The target is a MarR family transcriptional regulator from Bifidobacterium.

Target sequence: MNVTDARASKVMESKIDGGSDDDARVHENTTLGNWKTRIVDGRRCVKVMAKRLRSFELTVDDWLILDAIAKHGGITMSRIAEETVLPAATLSRLVDRLTDEALVYRKANPFDRRQIQVYVSQRGMHLLEKVADDLEGE

Starting minibinder: SREERREEARDLLEVYLEHPPDAGDPSGPERSVFRQFLRFLYRRFLKRNGLAVDNAAVDAFLASLPPEEAKAFFLFLFRRLYLQ

Modelled complex:
């Protein structure tokens, strides 16, 4: 057992117990700091992904929408909104634009004509495959 | 590129074969799958020929086409855009 293992155990205990006075202030700020770190990391991911998607003429939101639909083989707008965490008005505008580019299409459920499902077209699937290949080549 | 155009052509031909207009949805605010791709083709055709794309005029014209004319128009646009 080396000193590194003992320190890792100590850190785990202080997170559980709150620790010393400095650790107590750090734990309060660490809880808020953990949220800040997650938010900033998410912003960095979006920035990196947006850069890679630029050559495909896709935004990160476009890609999230396409990916969400492709995984389910056809889903409702409300399900896309839940999965992407996009406001309904924003999602509607983006799906309209993706439809205009023939990357997705809408189809009424034959068993419930009020239910509209969105599907990724073959053009959209080819684009997603090219994006996946680009990301794997990194 | 020429390869990208060939890939796109195959994708659109699949739409024509898998989503014929006579199997389309009821009329109203939604459009059949076939007509969604016909709209894409027509808008692209207008852009390629240097014409303004007025979405309301596009939608009105396409809505005026009965299914057999829509099929013929799809193939006309497809030939102009992909088959040279």
């Amino acid at each position: 057992m080396n000193v590194t293992d003992a320190r890792a155990s100590k850190v785990m205990e202080s997170k559980i117990d709150g620790g010393s006075d400095d650790d107590a202030r750090v734990h309060e700020n660490t809880t808020l700091g953990n949220w800040k770190t997650r938010i900033v990391d998410g912003r960095r991911c979006v920035k990196v992904m947006a850069k890679r998607l630029r050559s495909f003429e896709l935004t990160v939101d476009d890609w999230l929408i396409l990916d969400a639909i492709a995984k389910h083989g056809g889903i409702t707008m409300s399900r896309i909104a839940e999965e992407t965490v996009l406001p309904a008005a924003t999602l509607s505008r983006l799906v309209d634009r993706l439809t205009d580019e023939a990357l997705v299409y809408r189809k009424a459920n034959p068993f419930d004509r009020r239910q509209i499902q969105v599907y990724v077209s073959q053009r959209g699937m080819h684009l997603l495959e090219k994006v996946a290949d680009d990301l794997e080549g990194e | 590129s020429r390869e990208e155009r060939r890939e796109e052509a195959r994708d659109l031909l699949e739409v024509y074969l898998e989503h014929p207009p006579d199997a389309g949805d009821p009329s109203g605010p939604e459009r059949s799958v076939f007509r969604q791709f016909l709209r894409f083709l027509y808008r692209r055709f207008l852009k390629r020929n240097g014409l303004a794309v007025d979405n309301a005029a596009v939608d009105a014209f396409l809505a005026s086409l009965p299914p057999e004319e829509a099929k013929a128009f799809f193939l006309f646009l497809f030939r102009r855009l992909y088959l040279q």

Every structure and every shift in binding here is predicted rather than measured.

## Mutant 1

We begin with Gln36Leu, and this binder is predicted to bind far more weakly than the starting design. Gln36, in the binder's second helix, rests against the target's Tyr105 and Arg106 and hydrogen-bonds to the Arg106 backbone. Leucine's side chain cannot make that bond, which may be why no reliable complex emerges. We keep glutamine.

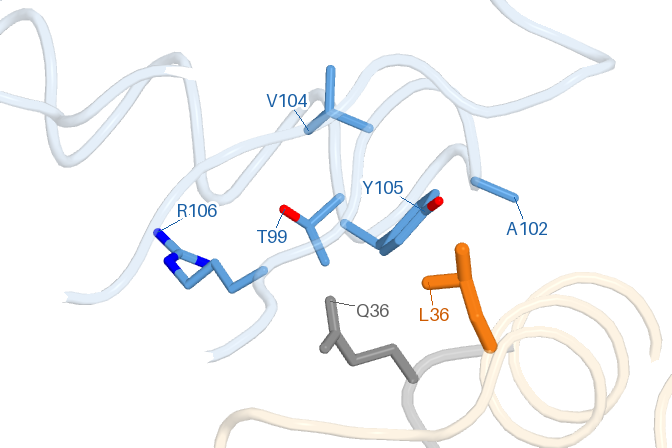
Gln36Leu near target Tyr105 and Arg106, with the old side chain gray, the new one orange and the target's residues blue. Dashes in these pictures mark polar contacts in a single prediction; the text counts only contacts that most of the models share.

## Mutant 2

Phe40Met in the binder: likely a far poorer binder than the starting design. One turn further along, Phe40 lies against the target's Glu101, Ala102 and Arg123. Methionine is hydrophobic too, but flexible, and the binder finds no dependable placement. The site seems to want a broad, rigid ring, so phenylalanine stays.

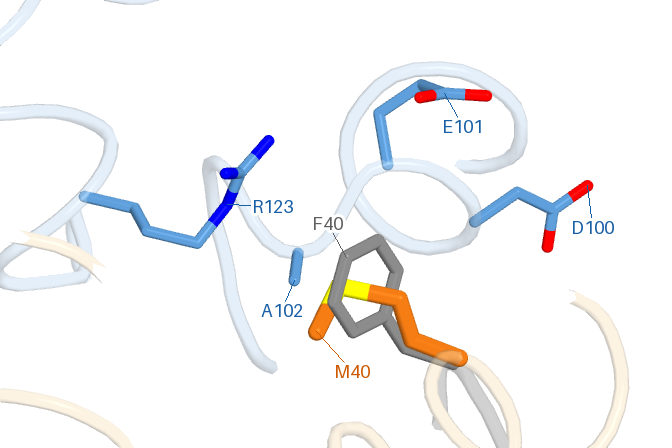
Phe40Met, overlaid on the earlier pose, near target Glu101, Ala102 and Arg123.

## Mutant 3

Carrying Pro26Ser, the binder is about unchanged in predicted binding. This loop position loses its contact with target Arg113, while binder Glu30 reaches target Ile116 and binder Gln36 reaches target Thr99. The proline's contact looks dispensable, but with no net gain we stay with the starting design.

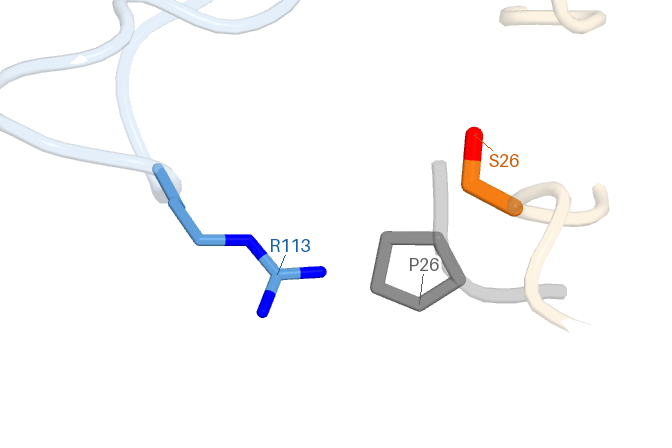
Pro26Ser beside target Arg113.

## Mutant 4

Put simply, Glu4Asp with Glu8Asp should make this binder stick more tightly. Both shorten an acid on the first helix. Glu4 only grazes the target's Lys130, whereas Asp4 forms a salt bridge with it; Asp8 retains the contact and salt bridge with target Arg123. The new bridge is a plausible cause, though the changes arrive together. This becomes the best design so far.

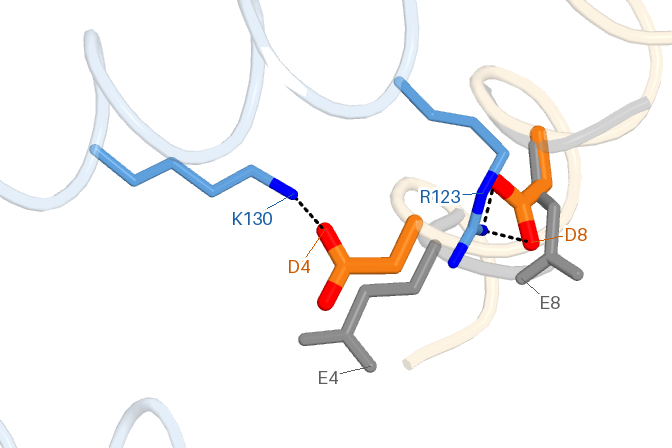
Glu4Asp and Glu8Asp with target Lys130 and Arg123.

## Mutant 5

Owing to Glu7Leu and Gln36Trp, the modelled complex weakens sharply and has no trustworthy arrangement. Binder Glu7 normally leans on target His126 and pairs with Lys130. Leucine removes that charge, while tryptophan puts a bulky ring where glutamine meets the target's backbone. Either could be responsible, and we drop both.

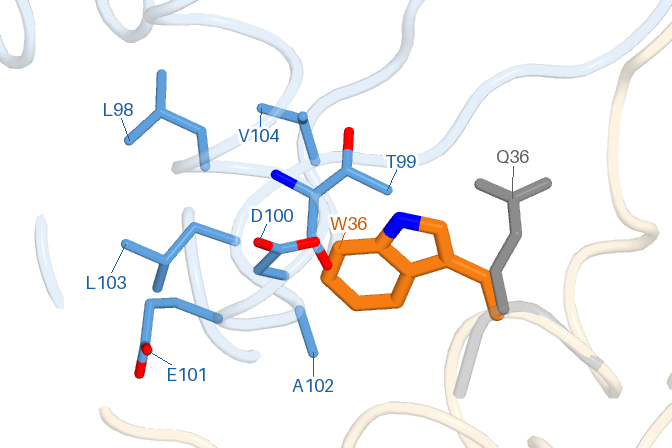
Gln36Trp, overlaid on the earlier pose, near target residues Leu98 through Val104.

## Mutant 6

Next is Val33Ile, and this binder is expected to bind more weakly than the best design so far. Val33, on the second helix, touches both Tyr105 and Lys107 of a target strand; isoleucine keeps only Tyr105. The extra carbon apparently spoils a close fit, so valine remains.

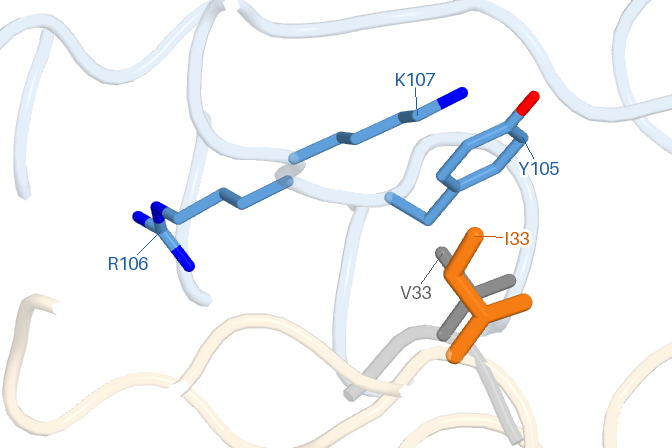
Val33Ile against target Tyr105, Arg106 and Lys107.

## Mutant 7

Asp8Glu and Phe40Lys in the binder: likely much poorer than the best design so far. No credible complex forms. Glutamate at 8 already pairs with target Arg123 in the starting design, so suspicion falls on Lys40, which trades the ring for a positive charge near that same arginine. Neither change is kept.

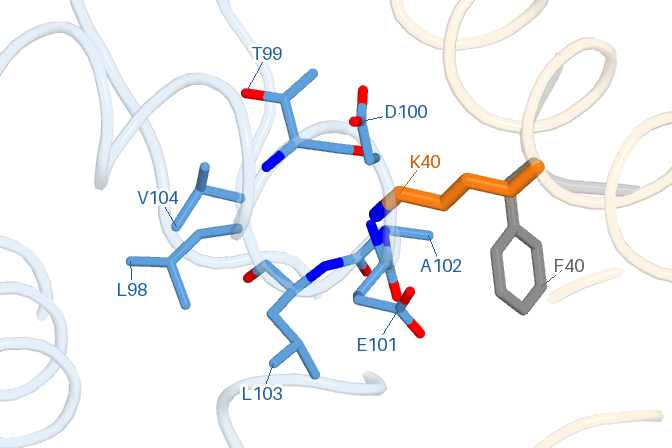
Phe40Lys, overlaid on the earlier pose, near target Asp100, Glu101 and Ala102.

## Mutant 8

Carrying Asp4Ser and Gln36Ser, the binder is severely impaired in predicted binding, with no settled position on the target. Ser4 lacks the charge to pair with target Lys130. Ser36 is polar but probably too short to reach the target's Arg106 backbone. We cannot divide the blame, and we discard both.

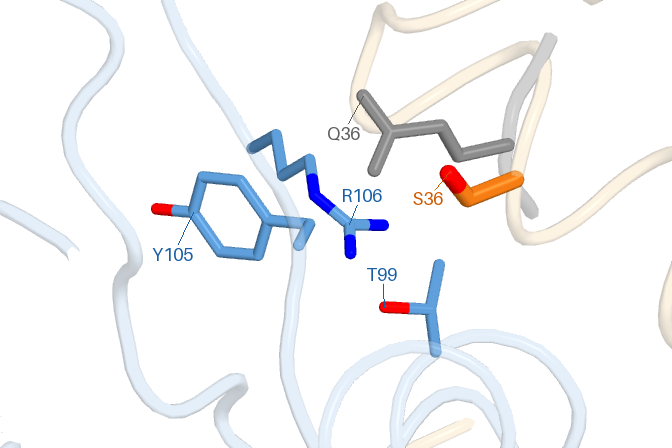
Gln36Ser, overlaid on the earlier pose, near target Thr99, Tyr105 and Arg106.

## Mutant 9

In short, Asp4Gln with Phe37Leu is predicted to loosen the binder's grip. Neutral Gln4 merely brushes target Lys130. Phe37, on the second helix, spans the target's Ala102, Tyr105 and Ser121, while the smaller leucine only skims Ala102. Binder residues 11, 12 and 14 gain contacts with target His126, Arg123 and Gln122, apparently too little compensation. We set this mutant aside.

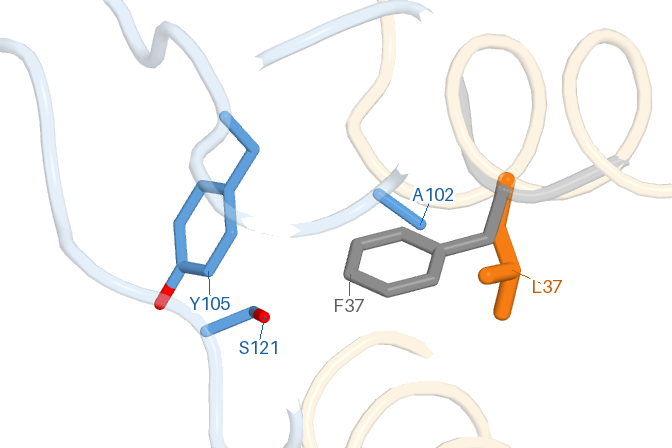
Phe37Leu near target Ala102, Tyr105 and Ser121.

## Mutant 10

With Phe40Leu and Arg43Lys, the computed complex weakens greatly and its geometry becomes uncertain. Binder Arg43 lies against target Asp100, and lysine at least preserves its charge. Leucine, like methionine before it, removes the ring at 40. That makes Phe40Leu the likelier cause, but we keep neither.

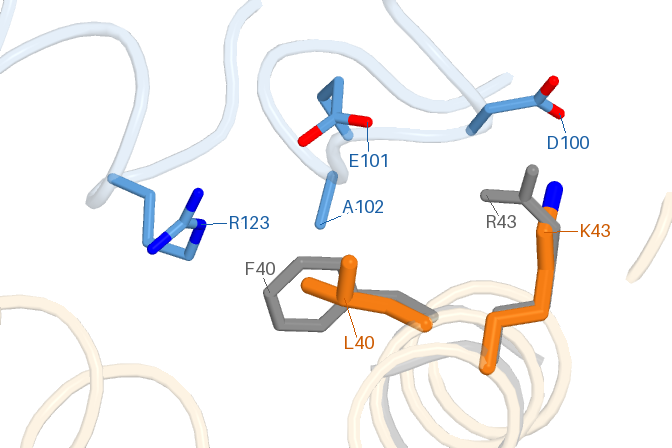
Phe40Leu and Arg43Lys, overlaid on the earlier pose, near target Asp100, Glu101, Ala102 and Arg123.

## Mutant 11

Now we evaluate Asp11Glu, and this binder is predicted to bind more strongly than the best design so far. Asp11, on the first helix, touches target Gln122 and hydrogen-bonds to His126. Glutamate reaches further, contacting Ser121 and Gln122 and bonding to the backbone of Gln122 and Arg123. Backbone amides at the start of a helix are natural partners for a carboxylate, which may explain the gain.

The neighbors adjust too: binder Glu7 exchanges its Lys130 salt bridge for a hydrogen bond to His126, and binder Glu14 bonds to Gln122. We carry Glu11 forward.

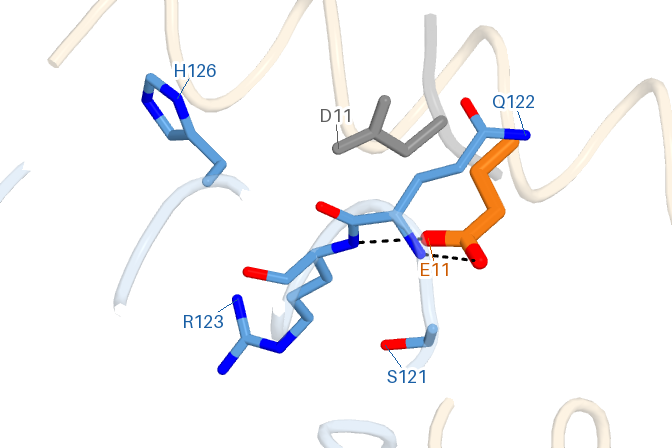
Asp11Glu with target Ser121, Gln122, Arg123 and His126.

## Mutant 12

Glu11Asp and Pro26Ala in the binder: likely poorer than the best design so far. Asp11 returns to target His126 and gives up the backbone bonds. Binder Glu7 swings back to target Lys130, while binder Glu14 and Gln36 lose their bond to Gln122 and contact with Arg106, respectively. Position 26 has no lasting contact either way, so the shorter acid probably accounts for the loss. We reject both changes.

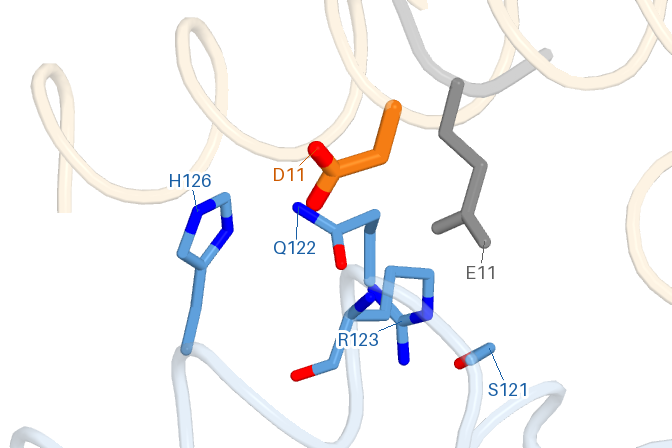
Glu11Asp with target Ser121, Gln122, Arg123 and His126.

## Mutant 13

Carrying Tyr16Leu, Asp22Ser and Phe37Tyr, the binder is impaired in predicted binding. Positions 16 and 22, in the first helix and the following loop, do not consistently touch the target. Tyr37 keeps target Ala102 and Tyr105 but loses Ser121, as does binder Glu11, and binder Arg43 loses its salt bridge to target Asp100. No single change can be blamed, and none is retained.

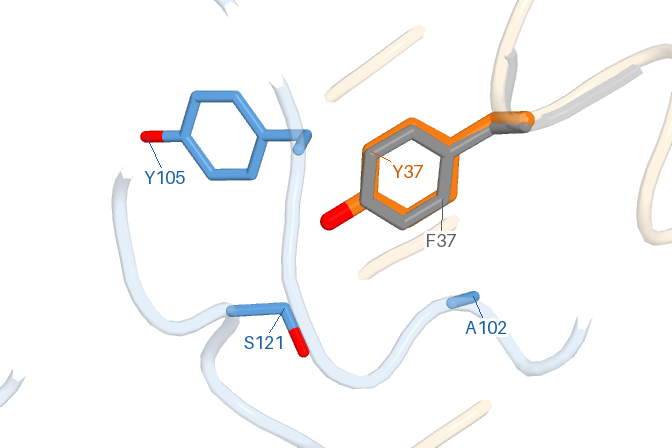
Phe37Tyr near target Ala102, Tyr105 and Ser121.

## Mutant 14

Put simply, Phe37Asp is expected to make this binder stick far less tightly. The model cannot place it reliably. A short, charged side chain replaces the ring lying against target Ala102 and Tyr105, probably sacrificing hydrophobic contact and bringing a charge where it is poorly solvated. Phenylalanine stays.

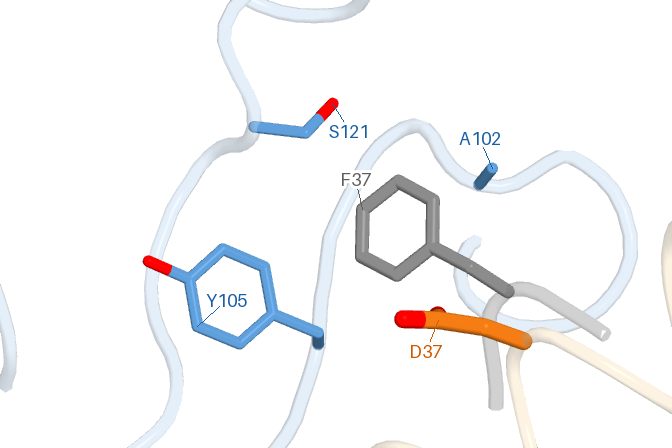
Phe37Asp, overlaid on the earlier pose, near target Ala102, Tyr105 and Ser121.

## Mutant 15

Owing to Glu7Arg, Asp8Glu and Glu30Met, the predicted complex weakens greatly. Arg7 still touches and hydrogen-bonds to target His126. Glu8 keeps the salt bridge to target Arg123 but no longer nestles against it. In the loop, Met30 meets target Ile116, whereas glutamate only grazes Arg106. Binder Arg43 loses its bridge to target Asp100. These modest shifts do not explain so large a drop, and we keep none of the changes.

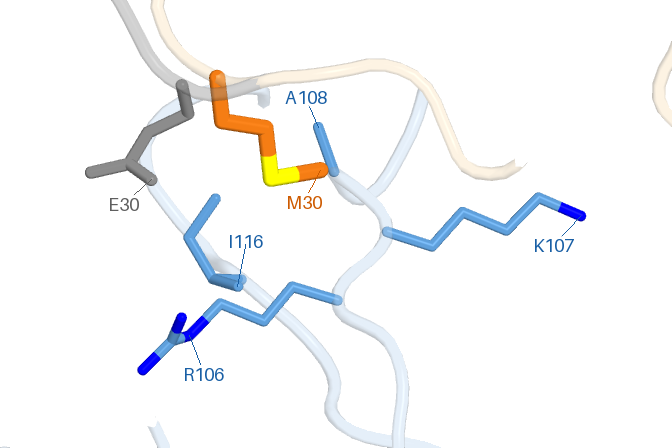
Glu30Met near target Arg106, Lys107 and Ile116.

## Mutant 16

We turn to Glu11Asp with Arg39Leu, and this binder is computed to bind far more weakly than the best design so far. No convincing complex appears. Leucine removes the salt bridge from Arg39, on the second helix, to target Asp100. Earlier designs with Asp11 still dock, so that bridge probably matters, although Arg39Leu is not tested alone. Both changes are dropped.

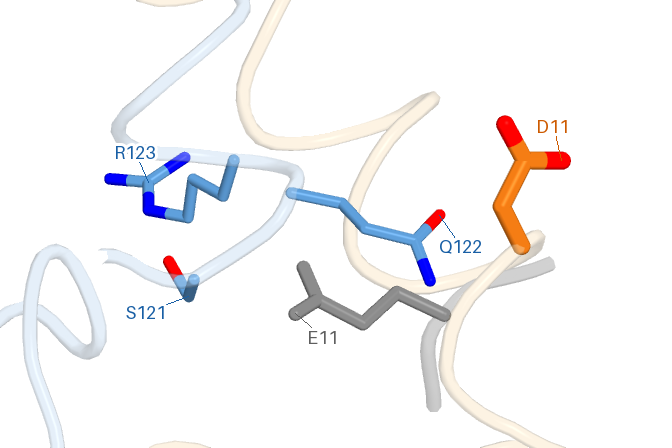
Glu11Asp, overlaid on the earlier pose, near target Ser121, Gln122 and Arg123.

## Mutant 17

Glu7Arg, Glu14Gly and Asn55Arg in the binder: likely better than the best design so far. Arg7 preserves the contact and hydrogen bond with target His126. Gly14 gives up the bond to target Gln122, and binder Phe37 slips away from target Ser121. On the third helix, Asn55 scarcely reaches target Asp100, but the longer, positive Arg55 forms a salt bridge with it. That is an appealing explanation, though not an isolated one. All three changes go forward.

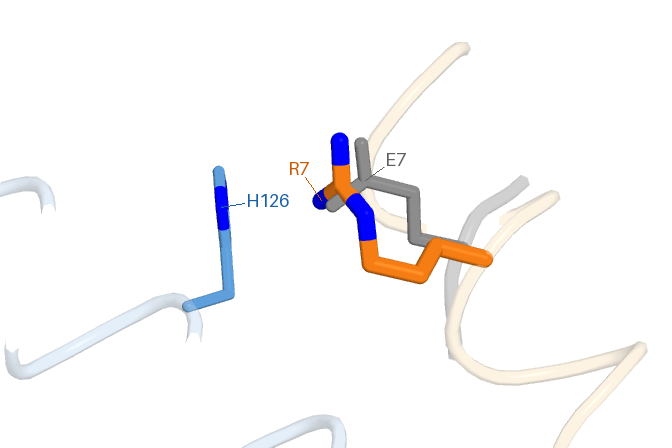
Glu7Arg beside target His126.

## Mutant 18

Carrying Leu17Arg and Phe37Tyr, the binder is essentially unchanged in predicted binding. Position 17, on the first helix, stays clear of lasting target contact. Tyr37 meets target Ala102 and Tyr105 just as phenylalanine does, though binder Glu11 loses target Ser121. Tyrosine seems tolerable in this setting, but we adopt neither change.

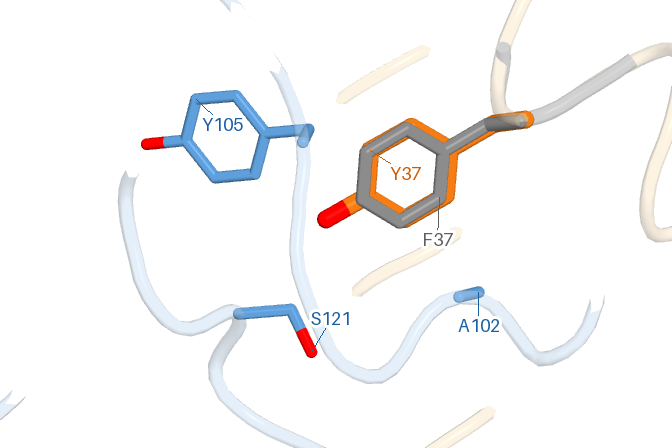
Phe37Tyr near target Ala102, Tyr105 and Ser121.

## What the target wants

The best design overall is mutant 17, carrying Glu4Asp, Glu7Arg, Glu8Asp, Asp11Glu, Glu14Gly and Asn55Arg. It is predicted to bind far better than the starting design, with a confidently modelled interface.

Final sequence: SREDRRRDARELLGVYLEHPPDAGDPSGPERSVFRQFLRFLYRRFLKRNGLAVDRAAVDAFLASLPPEEAKAFFLFLFRRLYLQ

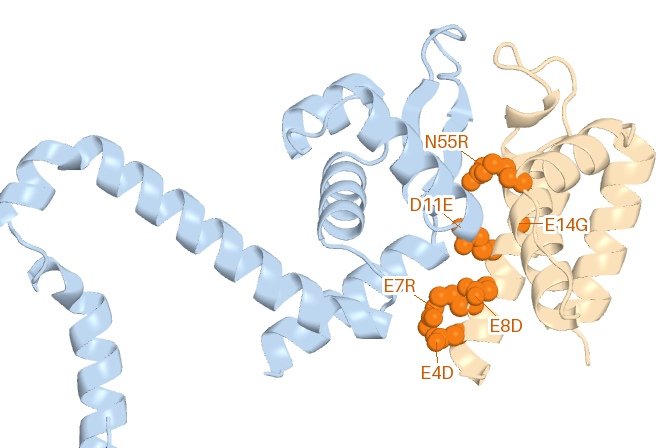
The whole final complex, with the target pale blue, the binder pale orange and side chains that differ from the start as orange spheres.

On the binder's second helix, the predictions favor compact Val33 against the target's Tyr105 and Lys107, and Gln36 bonding to the Arg106 backbone. They favor an aromatic ring at 37, over target Ala102 and Tyr105, and phenylalanine at 40, against target Glu101, Ala102 and Arg123.

Around that core, they favor matched charges. Binder Arg39, Arg43 and Arg55 pair with target Asp100, and binder Lys47 with target Glu101. On the first helix, Asp4 and Asp8 meet target Lys130 and Arg123, while Glu11 has the length to reach the backbone of target Gln122 and Arg123. Position 7 can hydrogen-bond to target His126 as either glutamate or arginine.

The predictions argue against enlarging Val33, replacing Gln36, removing either ring, shortening Glu11 or neutralizing Asp4 or Arg39, though those last two warnings rest on combined changes.